# Substitutions in a minibinder against a peptidylprolyl isomerase

The target was a peptidylprolyl isomerase, an enzyme that interconverts cis and trans peptide bonds preceding proline. Its site comprised glutamate-rich strands and neighboring loops bearing aromatic side chains.

Target sequence: MKISKNSVVTLSYRVVDKKGNPLDTGDEPLVYLHGGYGDIFAKVEKALEGKSVGDEVEVTLLAKESFGEFDENLIVTQPRSEFDEHIHEGEQFEEIIEDELSGEEESIIYLVKEVTPEHVVLDGNHPFAGTDVVFHAVVADVRKANKEEIECQYAR

Starting 68-residue binder: PRRRIRKLTAEDLVEELIEGLEEGKLTEATTRDIVNAIIRELWVAGESSKSLEVELKKLKKEVIRRLR

Predicted complex (target, then binder):
């Protein structure tokens, strides 16, 4: 059976950077609904069209095609005095900002990147932001989606 | 804008999602925000994968679908 729109596809996969360092070892299989539903990277989905069980794909993705580009605006420096004395690199904070017009809440998770006597540097980027990646996959299974999966738009 | 800052774990976010479901207080917007925060926290903690992210996105879609 060839992968096409409304196939449920099971992948054995891994993600590495361009130097071959592991970013995602794919310890569990990836199961998605094929056909532009947005469950996997678009370039990977395109490479899988028409493939069958046992086929392999190797897809190079730019940062903007995968985990996103690095955003300098998500690097924030705050005075050391705003934090307690036990703050350490690697701690994580959620900032929740409510839009008073819409009532929508937005959340940014920051990682503490640097603590000096004067300031704390926070990083709100995805850990792999700015990283080009290589997505490796082997097609482990292909089946047709049932009516419920098509209606709900995800593999069950 | 109102600002809330808290030290964070994925466990706290999962608990928030479950409590919201049990109390019937989730909206489409809050569901999206909580699940997206869970996904991001797991990536930052080095505990995520693309397969886990896909499963959490499926959960998000199912919860939102049931709210409609």
């Amino acid at each position: 059976m060839k992968i096409s729109k409304n196939s449920v596809v099971t992948l054995s996969y891994r993600v590495v950077d361009k130097k071959g360092n592991p970013l995602d070892t794919g310890d569990e299989p990836l199961v998605y609904l094929h056909g532009g539903y947005g469950d996997i990277f678009a370039k990977v989905e395109k490479a899988l069209e028409g493939k069958s069980v046992g086929d392999e794909v190797e897809v190079t993705l730019l940062a903007k095609e995968s985990f996103g580009e690095f955003d300098e605006n998500l690097i924030v420096t705050q005075p050391r005095s705003e934090f307690d004395e036990h703050i350490h690199e690697g701690e994580q904070f959620e900032e929740i900002i409510e839009d008073e017009l819409s009532g929508e809440e937005e959340s940014i998770i920051y990682l503490v990147k640097e603590v000096t006597p004067e300031h704390v540097v926070l990083d709100g980027n995805h850990p792999f932001a700015g990283t080009d990646v290589v997505f490796h996959a082997v097609v482990a299974d292909v089946r047709k989606a049932n009516k419920e999966e098509i209606e709900c738009q995800y593999a069950r | 804008p109102r600002r809330r800052i808290r030290k964070l774990t994925a466990e706290d976010l999962v608990e928030e999602l479950i409590e919201g479901l049990e109390e019937g207080k989730l909206t489409e917007a809050t569901t999206r925000d909580i699940v997206n925060a869970i996904i991001r926290e797991l990536w930052v903690a080095g505990e995520s994968s693309k397969s886990l992210e896909v499963e959490l996105k499926k959960l998000k879609k199912e919860v939102i679908r049931r709210l409609r």

All structures and binding outcomes here were computed predictions, not experimental measurements.

The binder's strand paired with target residues Glu94 to Glu98. Its second helix lay against target Ile109 and Pro127, and its third ran from target Tyr13 to Tyr154. Each design was made from the running best, and substitutions were carried forward only where stated.

## 1. Arg2Trp

In the binder's strand, Arg2 made a backbone hydrogen bond and a salt bridge with target Glu98. Arg2Trp seemed to leave predicted affinity intact. The tryptophan lay against target Glu95 instead, and nearby strand contacts loosened. Its new packing may have offset those losses.

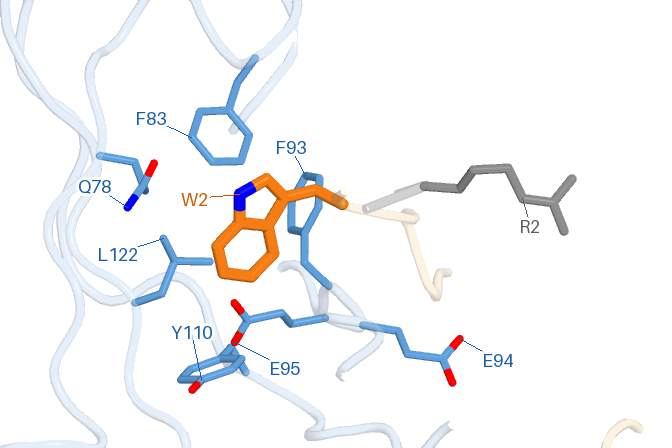
Arg2Trp near target Phe93 and Glu95, with the old binder overlaid on the new pose (old side chain gray, new orange, target residues blue). The close-ups each come from a single predicted structure, whose polar contacts are dashed; the text counts only contacts that most of the models share.

## 2. Arg3Lys and Ala45Asn

Binder Arg3, in the strand, paired with target Glu95 and touched Ile97, while binder Ala45, in the second helix, grazed target Gln92. With Arg3Lys and Ala45Asn, predicted target engagement was comparable to the running best. Lysine kept the salt bridge and asparagine found no lasting partner, so the interface probably changed little.

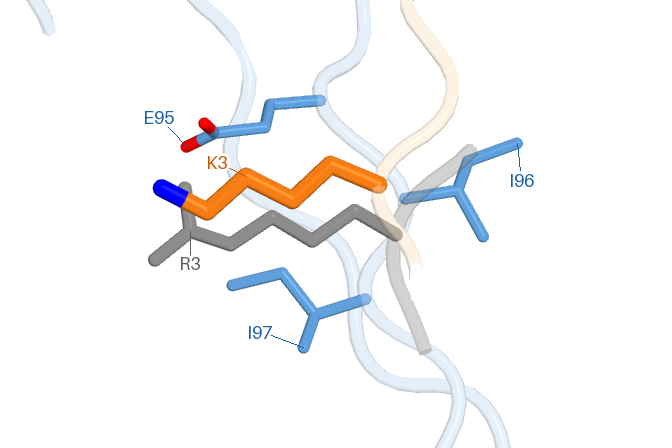
Arg3Lys beside target Glu95, Ile96 and Ile97.

## 3. Trp43Tyr

Trp43, in the binder's second helix, nestled against target Phe67, His126, Pro127 and Phe128. Following Trp43Tyr, the modelled complex was less stable. Tyrosine no longer reached Phe67, and binder Leu8 lost its backbone hydrogen bond with target Gln92. The larger indole ring probably spanned this aromatic patch better.

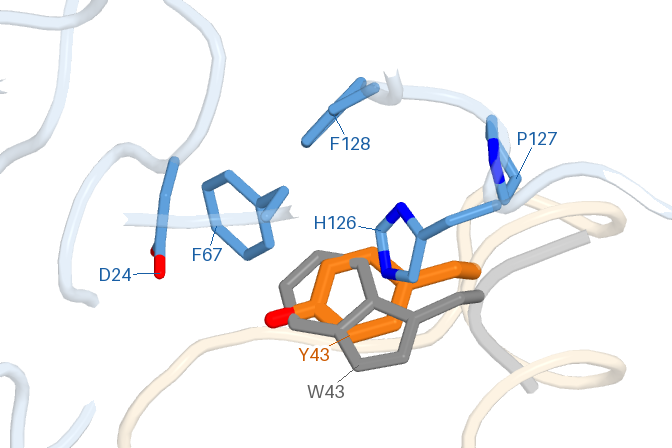
Trp43Tyr among target Phe67, His126, Pro127 and Phe128.

## 4. Arg65Met

Arg65, in the binder's third helix, touched target Cys152 and sat near the like charge of target Arg156. Predicted binding after Arg65Met was about the same. Methionine kept the Cys152 contact without the repulsion, but binder Glu62 lost its packing against target Tyr154, possibly cancelling any benefit.

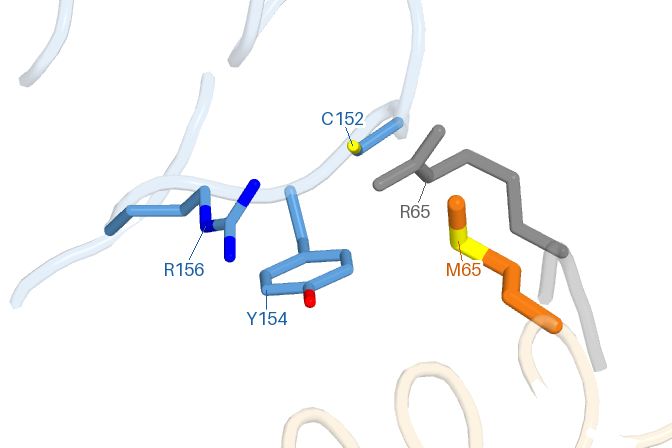
Arg65Met near target Cys152, Tyr154 and Arg156.

## 5. Lys58Ile

From the third helix, binder Lys58 hydrogen-bonded to the backbone of target Val31 and Ala155 and lay against Tyr154 and Ala155. Swapped into the running best, Lys58Ile was predicted to impair binding. Only the Tyr154 contact remained. A short, beta-branched side chain may have filled this space poorly.

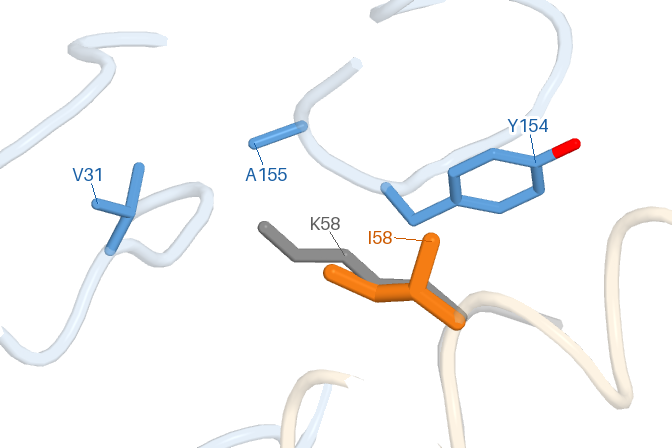
Lys58Ile beside target Val31, Tyr154 and Ala155.

## 6. Arg6Gly

Arg6, in the binder's strand, held target Glu94 through backbone hydrogen bonding and a salt bridge. Predicted affinity after Arg6Gly was essentially unchanged. Glycine only brushed the target, and binder Arg2 and Arg4 also lost interactions. The contacts did not explain this tolerance.

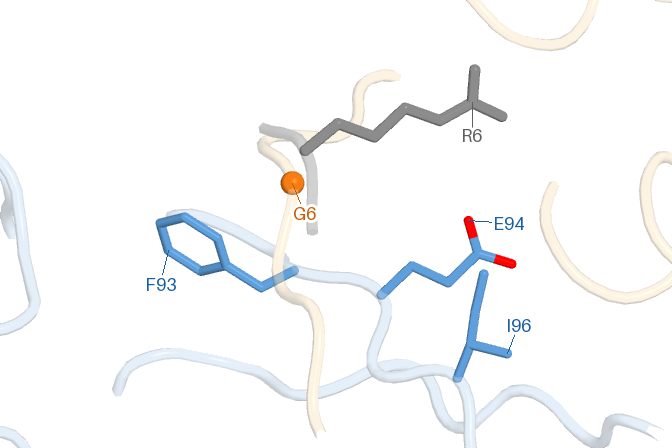
Arg6Gly near target Phe93, Glu94 and Ile96.

## 7. Arg4His

Binder Arg4, also in the strand, met target Ile96 through backbone hydrogen bonding and packing, and formed a salt bridge with target Glu105. Arg4His appeared to preserve computed affinity. Histidine retained just the backbone bond, while binder Arg3 settled against target Glu95, suggesting that the Arg4 side chain was dispensable.

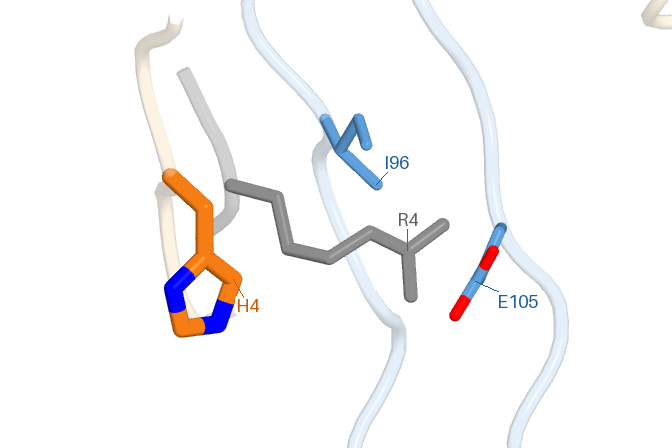
Arg4His beside target Ile96 and Glu105.

## 8. Glu41Met

Glu41, in the binder's second helix, hydrogen-bonded to target Gln92. Glu41Met improved predicted target engagement relative to the running best and was carried forward. Methionine rested against Gln92, and target Ile109 gained contact with binder Ala37 while losing it with binder Leu8. Removing a carboxylate, costly to bury against an acidic target, may have mattered more than the new packing.

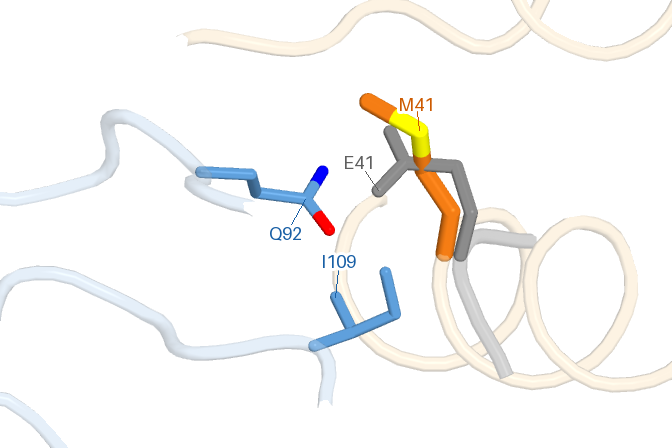
Glu41Met near target Gln92 and Ile109.

## 9. Pro1Lys

At the binder's amino terminus, Pro1 skimmed target Ile97, Glu98 and Glu100. Following Pro1Lys, the modelled complex was about equally stable. Lysine leaned on Ile97 but formed no salt bridge, perhaps because the chain end was too mobile.

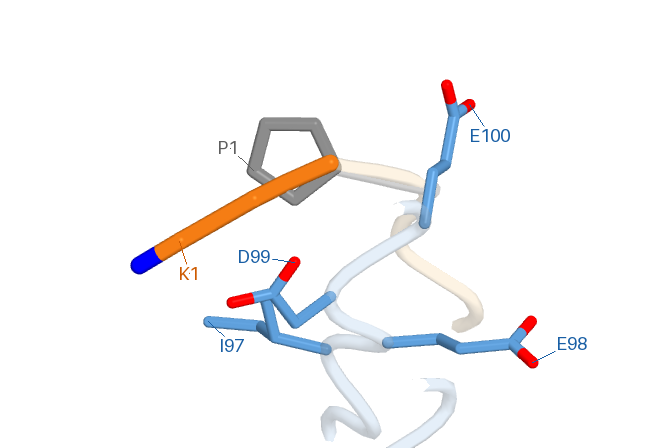
Pro1Lys near target Ile97, Glu98 and Glu100.

## 10. Asp33Arg

Asp33, in the binder's second helix, had only marginal contact with target Glu105. Predicted binding after Asp33Arg was stronger, and this design became the running best. Arginine formed salt bridges with target Glu94 and Glu105 and lay along Ile96. Binder Arg32 also paired with target Glu104, although binder Arg2 and Arg4 lost interactions. The charge reversal probably turned repulsion from this acidic patch into attraction.

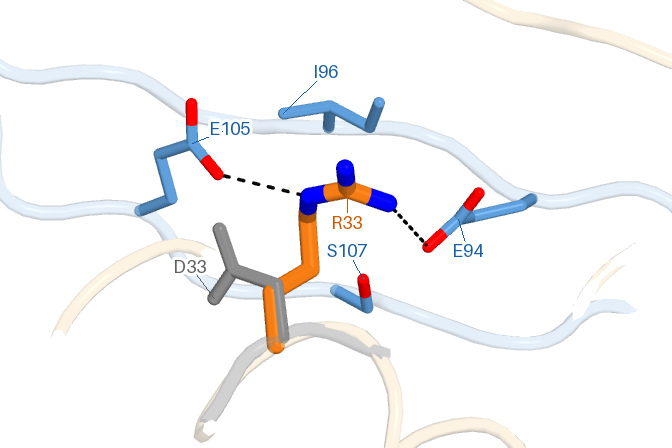
Asp33Arg among target Glu94, Ile96, Glu105 and Ser107.

## 11. Arg3Glu

In the running best, strand residue Arg3 lay against target Glu95 in a salt bridge. Introducing Arg3Glu did not appreciably alter predicted binding. Glutamate made no persistent target contact, while binder Ala29 gained one with target Glu104. The original salt bridge apparently contributed little.

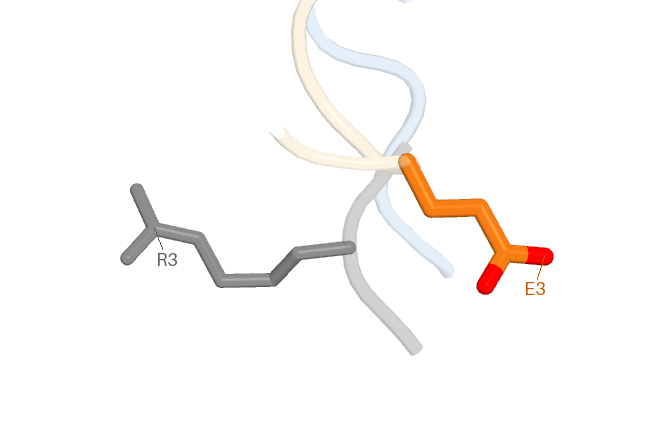
Arg3Glu with the old binder overlaid on the new pose and no target residue near enough to draw.

## 12. Val44Phe

Val44, in the binder's second helix, sat against target Gln92, Leu111 and Pro127. Computed affinity after Val44Phe was about unchanged. The ring kept these contacts and added target Ile109, Tyr110 and Asn125, but binder Met41 lost touch with Ile109. The extra bulk may have merely redistributed the packing.

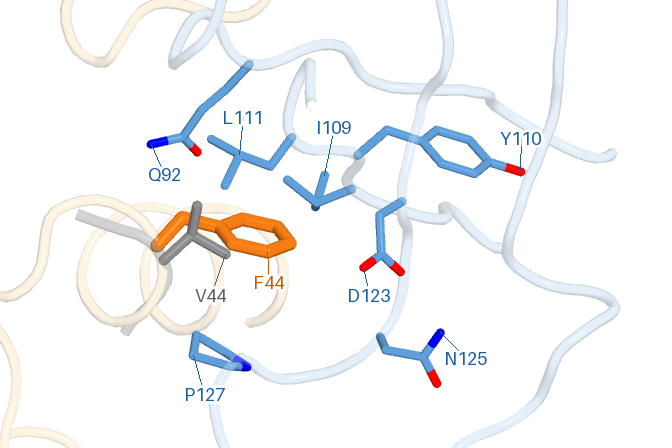
Val44Phe among target Gln92, Ile109, Leu111 and Pro127.

## 13. Lys58Trp

Binder Lys58 still linked the third helix to the backbone of target Val31 and Ala155, alongside Tyr154. Lys58Trp seemed to leave predicted affinity intact. Like isoleucine, tryptophan kept only the Tyr154 contact, so the hydrogen bonds were apparently not essential. Its broad ring may have compensated where isoleucine could not.

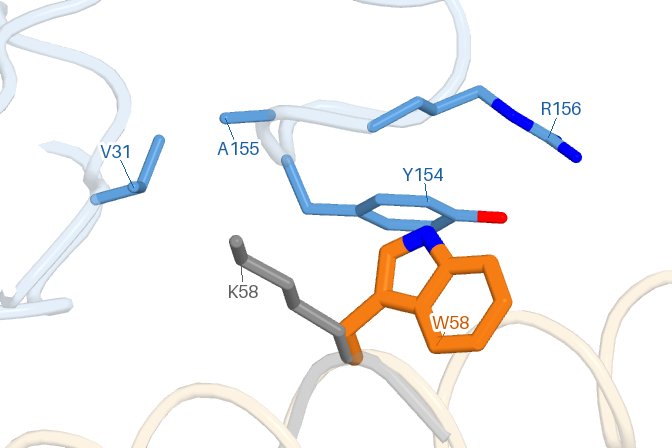
Lys58Trp beside target Val31, Tyr154 and Ala155.

## 14. Met41Ala

Met41, introduced earlier into the binder's second helix, contacted target Gln92 and Ile109. With Met41Ala, predicted target engagement improved over the running best, and alanine was carried forward. The side-chain packing gave way to a backbone hydrogen bond with Gln92. Since alanine surpassed methionine, which had surpassed glutamate, a small, uncharged residue probably let the helix seat more comfortably.

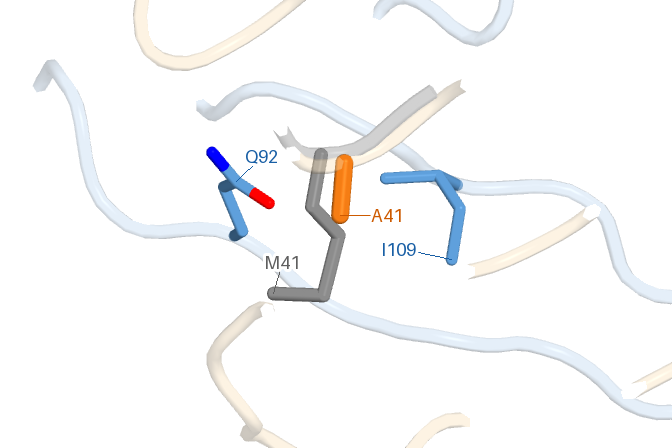
Met41Ala near target Gln92 and Ile109.

## 15. Leu8Val and Arg40Met

Binder Leu8, in the loop after the strand, shared a backbone hydrogen bond with target Gln92 and touched Phe93 and Glu94. Binder Arg40, in the second helix, contacted target Ile109 and His126 and hydrogen-bonded to the Gly124 backbone. Following Leu8Val and Arg40Met, the modelled complex was more stable, and both were carried forward.

Valine added packing against Gln92, and methionine kept arginine's packing without the hydrogen bond. Binder Arg2 and Arg4 regained backbone pairing with target Glu98 and Ile96, while binder Ser51 and Lys61 lost some hydrogen bonds. Better strand pairing may explain the gain, but neither substitution was tested alone.

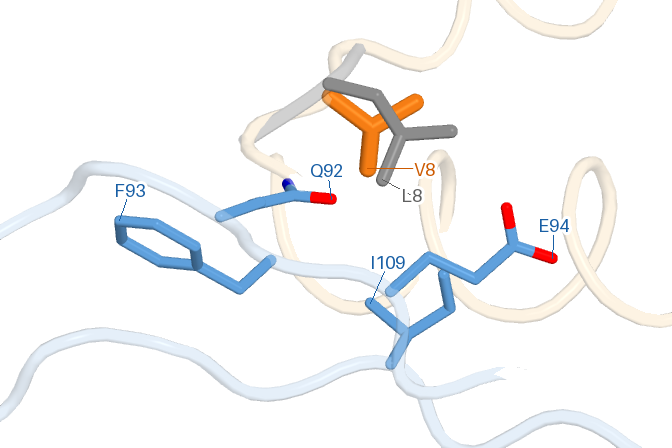
Leu8Val beside target Gln92, Phe93 and Glu94.

## 16. Lys50Arg and Val54Leu

In the third helix, binder Lys50 hydrogen-bonded through its backbone to target Tyr13 and Asp24 and touched Tyr13, Leu30 and Phe41. Binder Val54 met target Leu30 and Asp39. Predicted binding after Lys50Arg and Val54Leu was much the same. Arginine additionally reached target Phe67 and leucine reached target Tyr32, but binder Lys61 lost its salt bridge to Asp39. The shorter residues probably covered this surface adequately.

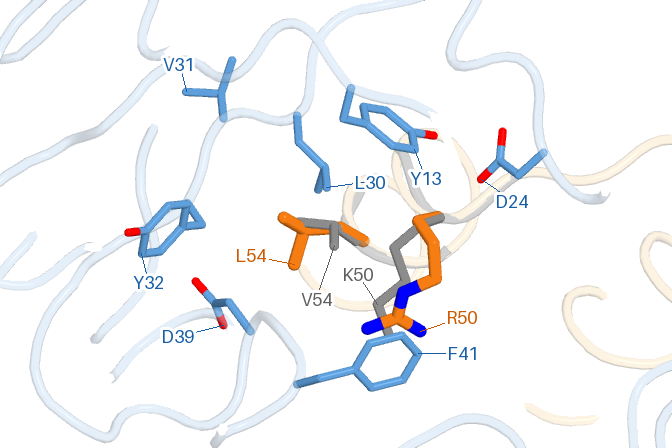
Lys50Arg and Val54Leu near target Tyr13, Leu30, Tyr32 and Asp39.

## 17. Lys61Ile

Lys61, in the binder's third helix, paired with target Asp39, hydrogen-bonded to the Gln153 backbone and rested on Tyr154. Swapped into the running best, Lys61Ile had no clear effect on predicted binding. Only the Tyr154 contact survived, suggesting that the polar interactions offered little net benefit.

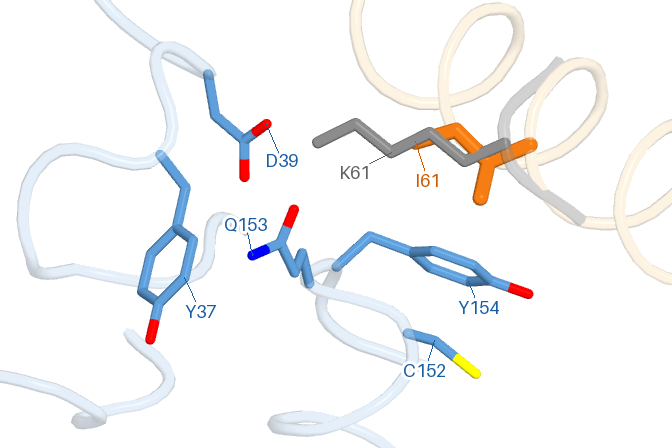
Lys61Ile near target Asp39, Gln153 and Tyr154.

## 18. Thr30Ser

Thr30, in the binder's second helix, scarcely reached target Glu105. Expected affinity after Thr30Ser was effectively unchanged. Serine remained just as peripheral, while binder Arg6 and Ala29 gained contacts with target Ile96 and Glu105, respectively. Threonine's methyl group probably did little at the interface.

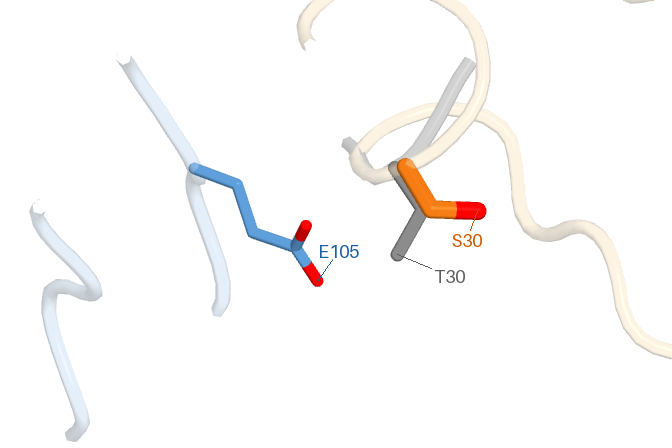
Thr30Ser beside target Glu105.

## The resulting design

Design 15 was the overall best, with predicted binding far better than the start. It carried Leu8Val, Asp33Arg, Arg40Met and Glu41Ala, the last by way of methionine.

Final sequence: PRRRIRKVTAEDLVEELIEGLEEGKLTEATTRRIVNAIIMALWVAGESSKSLEVELKKLKKEVIRRLR

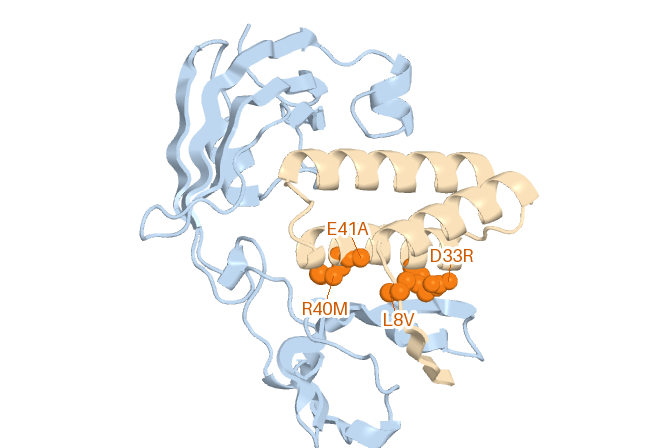
The whole final complex, with the target pale blue, the binder pale orange and side chains that differ from the start as orange spheres.

## What the predictions favored

The predictions favored a second helix matched to the surface beneath it: arginine at binder position 33 facing target Glu94 and Glu105, a small neutral residue at 41 beside target Gln92, and tryptophan at 43 reaching target Phe67. Valine sufficed at binder position 44, and methionine at 40 was favored together with valine at 8.

The binder's strand paired with the target backbone through positions 2, 4 and 6, extended by loop residue 8, and tolerated the loss of individual salt bridges. In the third helix, binder Lys50, Ser51 and Val54 covered the surface around target Leu30, while lysine or tryptophan at 58 suited target Tyr154.

The binder residues to avoid, on these predictions, were aspartate at 33, glutamate at 41, tyrosine at 43 and isoleucine at 58. Larger side chains at 44, or at 50 and 54 together, added contacts without improving predicted binding.